User: Which surface of ribonuclease P protein subunit p30 does this 70-residue minibinder cover?

Target: MAAFADLDLRAGSDLKALRGLVETAAHLGYSVVAINHIVDFKEKKREIEKPIAVSELFTTLPIVQGKSRPIKILTRLTIIVTDPAHCNVLRATSSRVRLYDIVAVFPKTEKLFHVACTHLDVDLVCITVTEKLPFYFKRPPVNVAIERGLGFELVYGPAIRDATMRRYTISNALNLMQICKGKNVILSSAAERPLEIRGPYDVANLGLLFGLSENDGKAAVSTNCRAVFLHGETRKTAFGIISTVKKPRPSEADDESLPVCKKAKCEG

Starting binder: SSAYFSRLASVLRRFENFAINEFGFSKEDLAYLDKKGVKKALKAVDPEATDEDLEEIYKMFAKKYLGGRN

Structure prediction before any mutation:
């Protein structure tokens, strides 16, 4: 059985709020979360900050509901790009980008979406859910992203907060599914407050309304999320040209999914 | 209005609770959903529902959210 994940907890610098998000996610049965550090390069000369150290959040990690194991906390960088020059920070040798377990890009134009799908060294491509899509999805770049192992992220938090954003979220999700056929999709909260996180079964069911099959909806909160952060693990080691150190694979049984409630016992 | 249709209405109410209370869907948002997605979600609410059951539940949904707005 695959472990449940929420790869988009919106971090700000408020450690108390972030602890609340992680604690709530563990209580809801999420085995893996990612703290999302967002950079918008519309503002000139943004530097990439170091990811938060997990030890600053917790002395003792919260235990996942229904499991005897603590929640796994990953760090994620998301870069909002509106100009091709913004992609330069994603060079494989950038020391700060390499510190993040997951690197996501949020492309705001069709050309940048195409570049993200086909060339950028990222793990995850974010999808616009708060407004009308600025471009059509096309099969060729989407298929290339799928072959490269990239995820497509749809977030539901804005839909909880705002009715107009909810309509766009539904419409944009359905448009994506027509092209990607439900492949490599993940569903994340983008939660700013604990009350915005939904249980993994509810999120999987929301995926059905977004056009996912039952299996793809479950995968969007489990195995597809694992594929994203394993992709990030490979990226970190491959582009460092670190020939002698290999990451241990996650422990054998810890990544099995289907005796499921035991995946509260079987950490991703 | 038989026991059968009462059970189908209960499935619809559970779907409505999910969409409205968990994710904040308005009446207009529900009308925006496509039939195939709604039927998949109804099946998730009641895995024992037959295709005929799902079609009947969807008729109730459509009457409430699509036909009443027509």
């Amino acid at each position: 059985m695959a472990a449940f994940a929420d790869l988009d907890l919106r971090a700000g610098s408020d450690l108390k709020a972030l602890r609340g998000l992680v604690e709530t996610a563990a209580h809801l049965g999420y085995s893996v979360v990612a703290i999302n550090h967002i950079v918008d390069f519309k503002e000139k000369k943004r530097e990439i900050e170091k990811p938060i150290a997990v030890s600053e959040l917790f002395t003792t990690l919260p235990i996942v509901q229904g499991k005897s194991r603590p929640i796994k906390i990953l760090t994620r960088l998301t870069i909002i790009v509106t100009d091709p020059a913004h992609c330069n920070v994603l060079r494989a040798t950038s020391s700060r980008v390499r510190l993040y377990d997951i690197v996501a890009v949020f492309p705001k134009t069709e050309k940048l979406f195409h570049v993200a799908c086909t060339h950028l060294d990222v793990d995850l491509v974010c999808i616009t859910v708060t407004e009308k899509l600025p471009f059509y999805f096309k099969r060729p770049p989407v298929n290339v992203a799928i072959e490269r192992g990239l995820g497509f992220e749809l977030v539901y938090g804005p839909a909880i907060r705002d009715a107009t954003m909810r309509r766009y979220t539904i419409s944009n999700a359905l448009n994506l599914m027509q092209i990607c056929k439900g492949k490599n999709v993940i569903l994340s909260s983008a939660a700013e407050r604990p009350l915005e996180i939904r249980g993994p079964y509810d999120v999987a069911n929301l995926g059905l309304l977004f056009g996912l099959s039952e299996n793809d909806g479950k995968a969007a909160v489990s195995t597809n999320c694992r594929a994203v952060f394993l992709h990030g693990e490979t990226r970190k080691t491959a582009f460092g040209i670190i020939s002698t150190v290999k990451k241990p694979r996650p422990s054998e049984a810890d990544d099995e999914s289907l005796p499921v409630c035991k995946k509260a016992k079987c950490e991703g | 209005s038989s026991a059968y249709f009462s059970r189908l209405a209960s499935v619809l109410r559970r779907f409505e609770n999910f969409a409205i209370n968990e994710f904040g869907f308005s009446k207009e948002d529900l009308a925006y959903l496509d039939k195939k997605g709604v039927k998949k979600a109804l099946k998730a609410v009641d895995p024992e529902a037959t295709d005929e059951d799902l079609e009947e539940i969807y008729k109730m949904f459509a009457k409430k959210y699509l036909g009443g707005r027509n």

Advisor: It covers a mostly helical patch. The target's Ile170, Leu206, Leu208 and Leu209 form a hydrophobic surface bordered by Arg166, Arg167, Arg198 and Asp202. The binder meets it with Phe15, Phe18 and Phe23 from its first helix, Phe25 and Leu33 from loops, and Lys40 and Ala41 from its third helix, while its Glu22 and Asp29 form salt bridges. All structures and outcomes here are computed, and would need experiments to confirm them.

User: Does p.Phe18Val in the binder weaken or strengthen its association with the target?

Advisor: It is predicted to weaken it greatly. Phe18 lies against the target's Asp202, Asn205 and Leu206, and with valine the binder has no reliable placement. Valine is probably too short to span that surface. The starting design remains the parent, the best design so far, on which each variant is built.

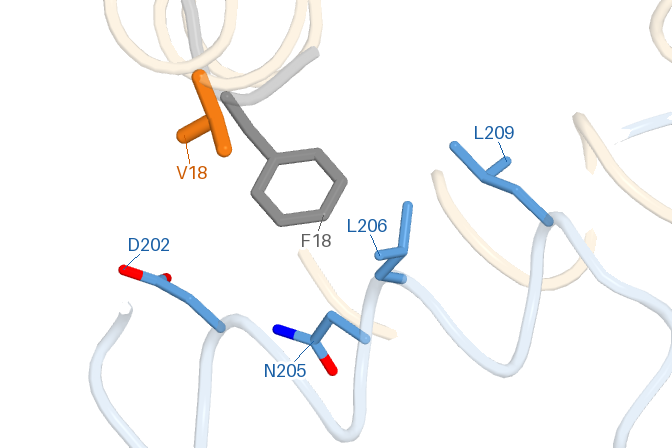
The p.Phe18Val variant is laid onto the parent's pose, with the old side chain gray, the new one orange, and target residues Asp202, Asn205, Leu206 and Leu209 blue. Throughout, dashed lines are the polar contacts of just the one model drawn; the text follows the consensus of the predictions, so the two can differ.

User: What consequence does p.Phe23Met + p.Tyr32Thr + p.Lys40Thr have for binding?

Advisor: Predicted binding becomes much weaker, so the parent stays. Its Phe23 nestles among the target's Tyr156, Arg198, Asp202 and Leu206, its Tyr32 grazes Arg167 and Ile170 from the second helix, and its Lys40 rests on Leu208. The variant cannot be placed with confidence. Lost packing is plausible, but no single replacement can be blamed.

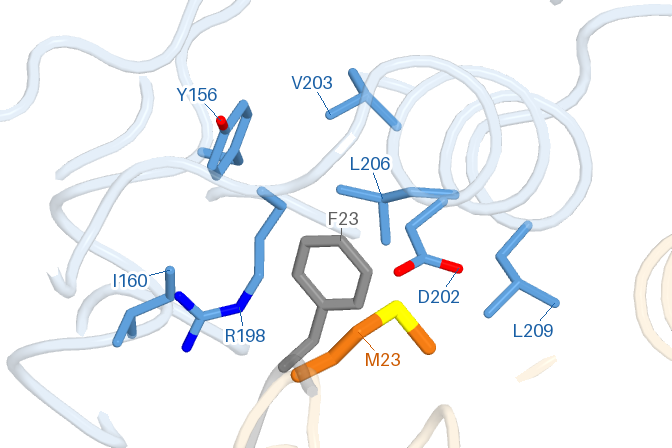
The p.Phe23Met replacement is laid onto the parent's pose near target residues Tyr156, Arg198, Asp202 and Leu206.

User: How does p.Leu33Val compare with the parent in affinity?

Advisor: It falls short in the prediction and is dropped. The binder's Leu33 touches both Ile170 and Leu209 of the target, whereas the variant's binding arrangement is uncertain. Valine is also hydrophobic, but it is shorter and branches nearer the backbone, which may spoil the fit.

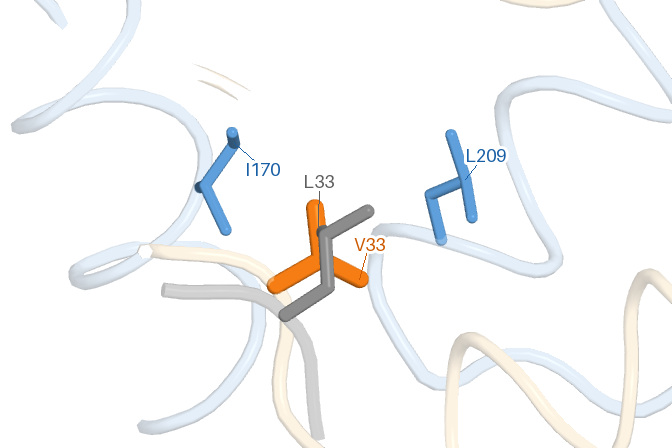
The p.Leu33Val replacement is shown with target residues Ile170 and Leu209.

User: Should I expect p.Lys40Trp + p.Ala41Tyr + p.Ala44Thr to boost binding?

Advisor: No, expect a decline. Along the binder's third helix, Lys40 meets the target's Leu208, Ala41 meets Leu209, and Ala44 skims Asn205 and Leu208. No dependable complex emerges for the variant. The added bulk may crowd this face, though the individual effects cannot be separated. None is kept.

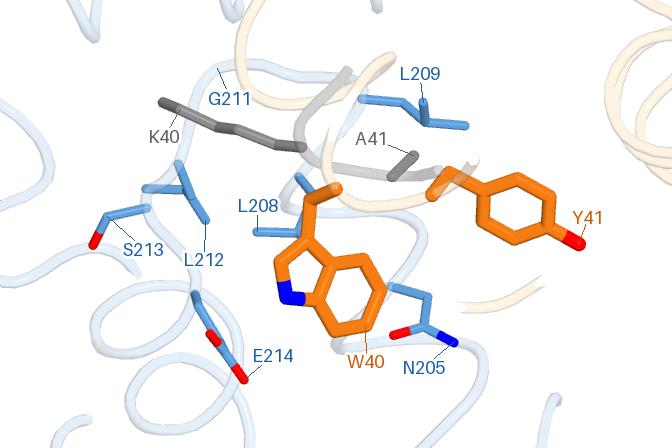
The p.Lys40Trp + p.Ala41Tyr replacements appear near target residues Asn205, Leu208, Leu209 and Leu212.

User: If we introduce p.Phe23Tyr, should the binder improve?

Advisor: No, a large decline is expected, and Phe23 stays. Tyrosine adds only a hydroxyl to the ring that sits among the target's Tyr156, Arg198, Asp202 and Leu206, yet the binder loses its well-defined position. The site may lack room for that group, or a partner to offset the cost of burying it.

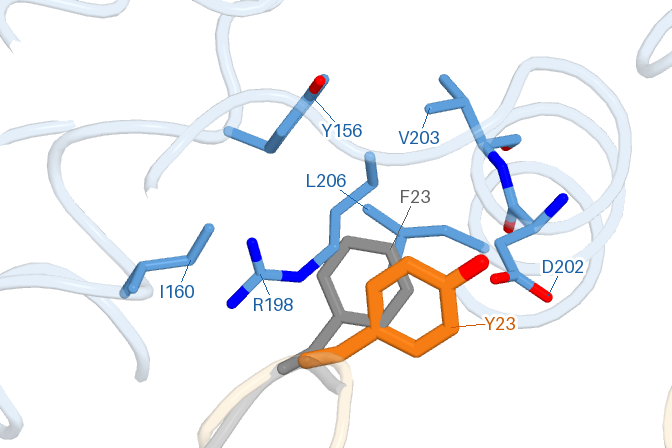
The p.Phe23Tyr variant is laid onto the parent's pose beside target residues Tyr156, Ile160, Arg198, Asp202 and Leu206.

User: Does p.Phe18Trp show enhanced affinity over the parent?

Advisor: Yes, predicted affinity is greatly enhanced. Tryptophan keeps phenylalanine's contacts with the target's Asp202, Asn205 and Leu206, extends to Leu209, and hydrogen bonds to Asp202. Its larger ring carries an NH donor, which probably suits a spot where hydrophobic surface adjoins an acid. The binder's Lys40 also gains a hydrogen bond to the backbone of target Leu212. This variant becomes the parent.

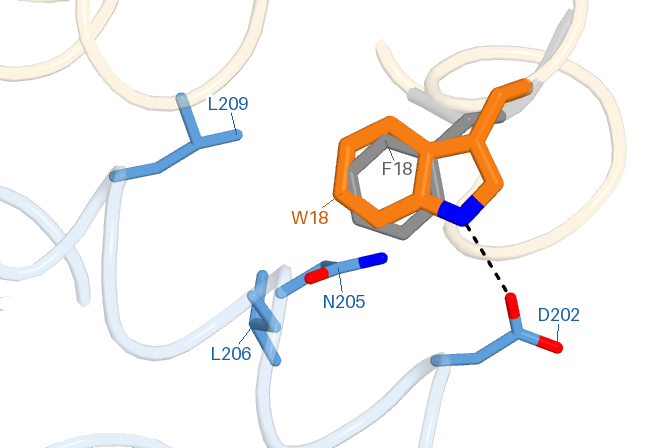
The p.Phe18Trp replacement is shown with target residues Asp202, Asn205, Leu206 and Leu209.

User: Does p.Glu22Thr weaken or strengthen the association?

Advisor: It strengthens it in the model. In the binder's first helix, Glu22 forms a salt bridge with the target's Arg198 but sits near the negatively charged Asp202. Threonine keeps the packing and backbone hydrogen bond to Arg198 and also settles against Asp202. Relief of charge repulsion seems to outweigh losing the salt bridge, along with binder Phe23's backbone hydrogen bond to target Arg166 and binder Ala41's contact with target Leu209. Thr22 joins Trp18 in the parent.

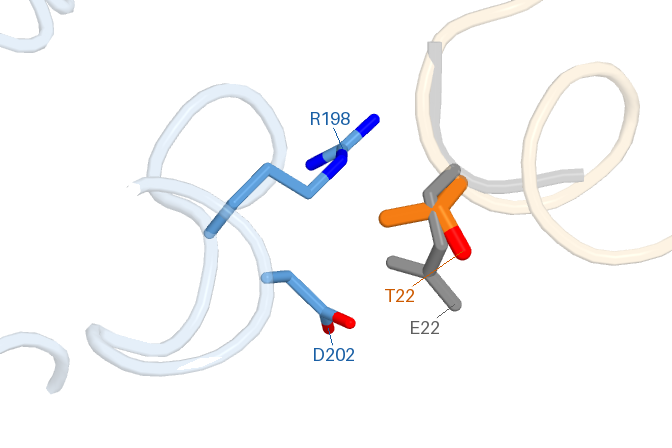
The p.Glu22Thr replacement appears beside target residues Arg198 and Asp202.

User: What does p.Leu33Ile do to binding?

Advisor: Computed binding becomes much weaker, so Leu33 stays. Isoleucine retains the target's Leu209 but loses Ile170, and binder Phe23 loses a contact with target Ile160. Binder Lys40 gains a hydrogen bond to the backbone of target Gly211, and Ala41 regains target Leu209. These mixed changes hardly explain so large a drop, though valine and isoleucine together suggest that branching next to the backbone suits this loop poorly.

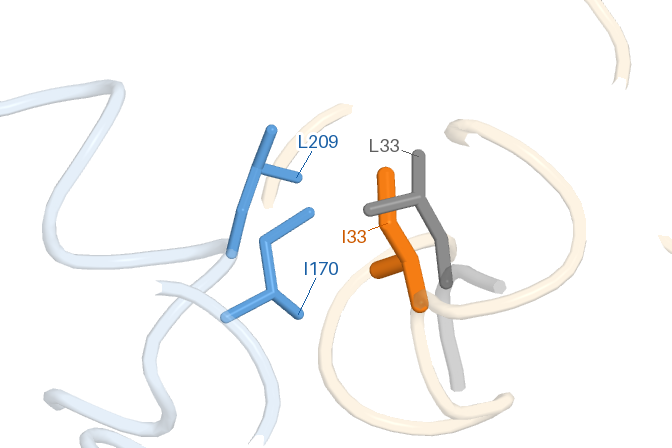
The p.Leu33Ile replacement is shown with target residues Ile170 and Leu209.

User: How does the affinity of p.Ser26Asp compare with the parent's?

Advisor: The two are predicted to match closely. Ser26, in a binder loop, only brushes the target's Arg166 and Arg167, and aspartate is similarly peripheral, near Ala163 and Arg166. The new charge forms no salt bridge, which may be why it adds little. Binder Ala41 regains target Leu209, but the parent is unchanged.

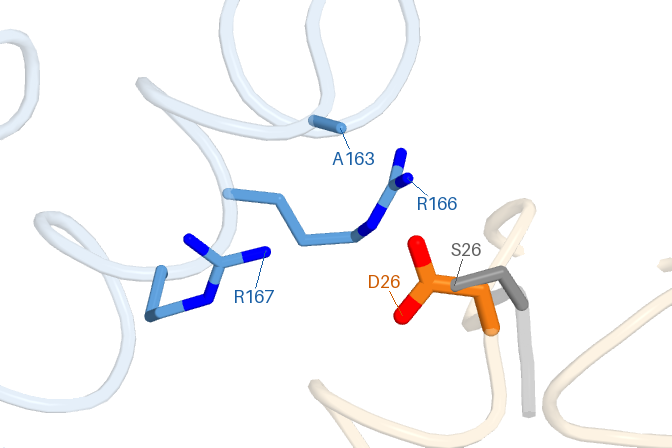
The p.Ser26Asp replacement appears near target residues Ala163, Arg166 and Arg167.

User: Should I expect p.Trp18Arg to boost binding?

Advisor: No, expect a steep decline. Trp18 hydrogen bonds to the target's Asp202 and covers Asn205, Leu206 and Leu209, while the arginine variant has no trustworthy placement. Arginine could in principle pair with the acid, but like valine it lacks the broad aromatic face this position appears to need. Trp18 stays.

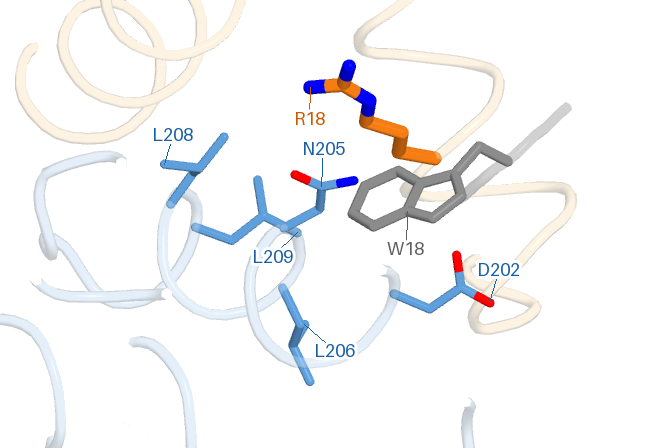
The p.Trp18Arg replacement is shown with target residues Asp202, Asn205, Leu206 and Leu209.

User: Would introducing p.Lys40Trp improve the binder?

Advisor: No, a large decline is expected, and the parent stands. Lys40 lies along the target's Leu208 and hydrogen bonds to the backbone of Leu212. Tryptophan touches Leu208, Leu212 and Ser213 but loses that bond, and binder Phe23 parts from target Ile160. Extra packing apparently cannot substitute for the polar link to this target loop.

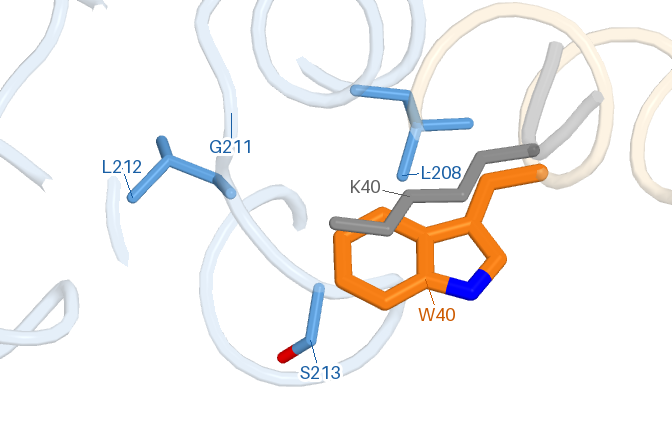
The p.Lys40Trp replacement appears beside target residues Leu208, Gly211, Leu212 and Ser213.

User: Does p.Phe15Asp have higher affinity than the parent?

Advisor: No, predicted affinity is sharply diminished. The binder's Phe15 rests on the target's Leu209, and with aspartate no convincing complex forms in the model. A short, charged side chain probably covers leucine poorly, and may also destabilize the binder's first helix. Phe15 is retained.

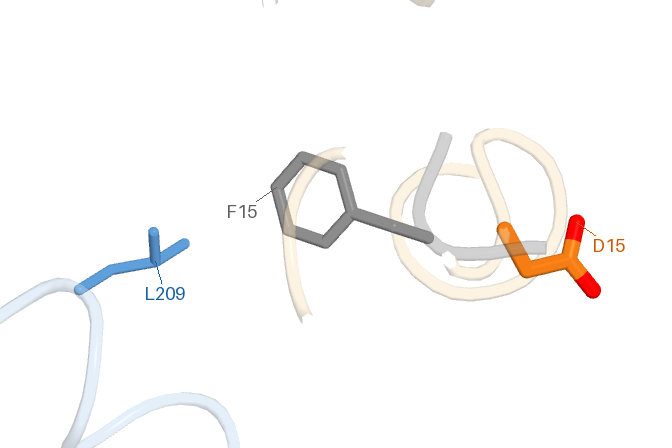
The p.Phe15Asp replacement is shown with target residue Leu209.

User: Does p.Lys40Ile weaken or strengthen the association?

Advisor: It is predicted to weaken it greatly, so it is dropped. Isoleucine still touches the target's Leu208, but its side chain cannot donate lysine's hydrogen bond to Leu212. Binder Trp18 gains packing against target Asp202, while binder Phe23 loses target Ile160. As with tryptophan, the result suggests that position 40 needs a long, flexible donor.

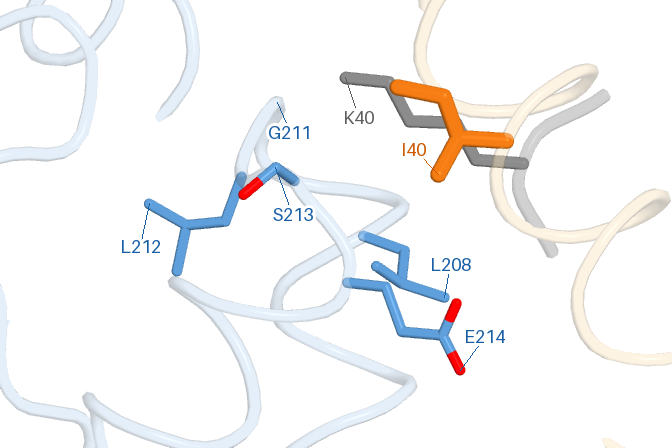
The p.Lys40Ile replacement appears near target residues Leu208, Gly211, Leu212 and Ser213.

User: What consequence does p.Glu28Val have for binding?

Advisor: Essentially none is predicted. At this position in the binder's second helix, glutamate and valine both make only glancing contact with the target's Arg167, so there is probably little to lose or gain. The parent keeps Glu28.

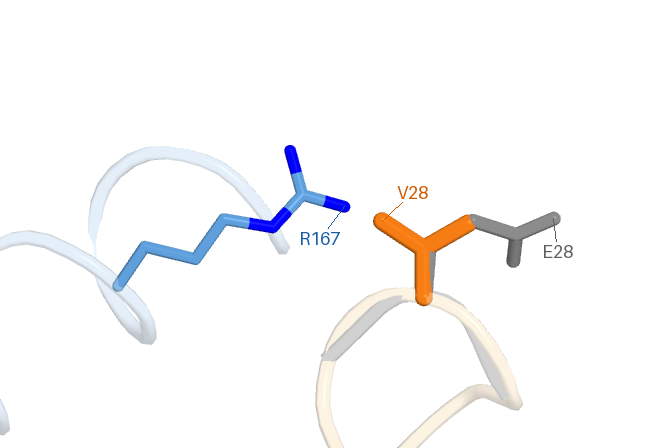
The p.Glu28Val replacement is shown with target residue Arg167.

User: How does p.Ser26Asp + p.Tyr32Met + p.Lys40Arg compare with the parent in affinity?

Advisor: It outperforms the parent in the prediction and takes its place. Where Ser26 scarcely reaches the target's Arg166 and Arg167, Asp26 forms salt bridges with both. Met32 keeps tyrosine's contact with target Arg167 and adds Ile170 and Ser171. Arg40 preserves lysine's packing on target Leu208 and hydrogen bond to the Leu212 backbone, and adds Ser213.

Elsewhere, binder Glu28 now packs against target Arg167 and forms a salt bridge with it, and Trp18 gains packing on target Asp202. Binder Phe23 and Leu33 lose target Ile160 and Ile170 respectively, so those contacts seem dispensable. Because p.Ser26Asp alone changes little, its salt bridges may depend on the accompanying replacements, but none of the three can be given the credit individually.

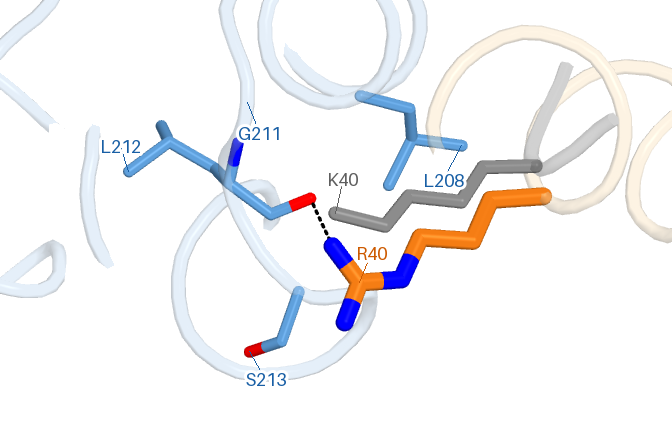
The p.Lys40Arg replacement appears beside target residues Leu208, Gly211, Leu212 and Ser213.

User: Which design is best overall?

Advisor: The one carrying p.Phe18Trp + p.Glu22Thr + p.Ser26Asp + p.Tyr32Met + p.Lys40Arg. It is predicted to bind far better than the starting design, with a confidently modelled interface.

Final binder: SSAYFSRLASVLRRFENWAINTFGFDKEDLAMLDKKGVKRALKAVDPEATDEDLEEIYKMFAKKYLGGRN

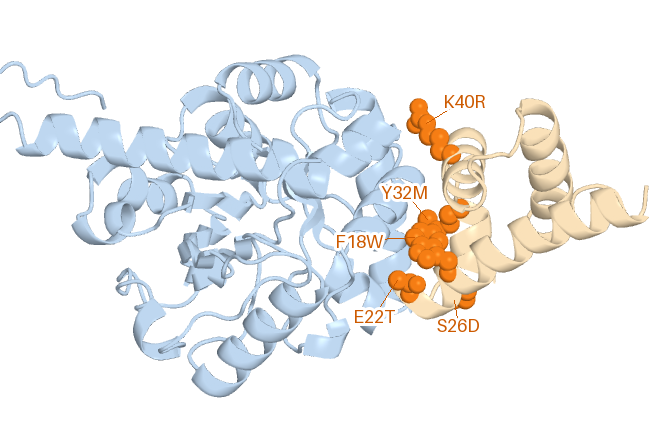
The whole final complex shows the target in pale blue and the binder in pale orange, with side chains that differ from the start as orange spheres.

User: What does this target want from a binder?

Advisor: The predictions favor an aromatic core over the target's Leu206 and Leu209, supplied by the binder's Phe15, Trp18, Phe23 and Phe25, with Leu33 alongside. Tryptophan is the best residue tried at 18, probably because it combines broad packing with a hydrogen bond to target Asp202.

Around that core, they favor neutral threonine at binder position 22, near the same acid, and lysine or arginine at 40 to reach the backbone of target Leu212. Acidic side chains at binder positions 26, 28 and 29 complement the target's Arg166 and Arg167, although single replacements at 26 and 28 matter little, and Asp26, Met32 and Arg40 are supported only as a set.

They disfavor replacing the rings at binder positions 15 and 18 with small or charged side chains, adding a hydroxyl at 23, branching near the backbone at 33, and putting a hydrophobic residue at 40.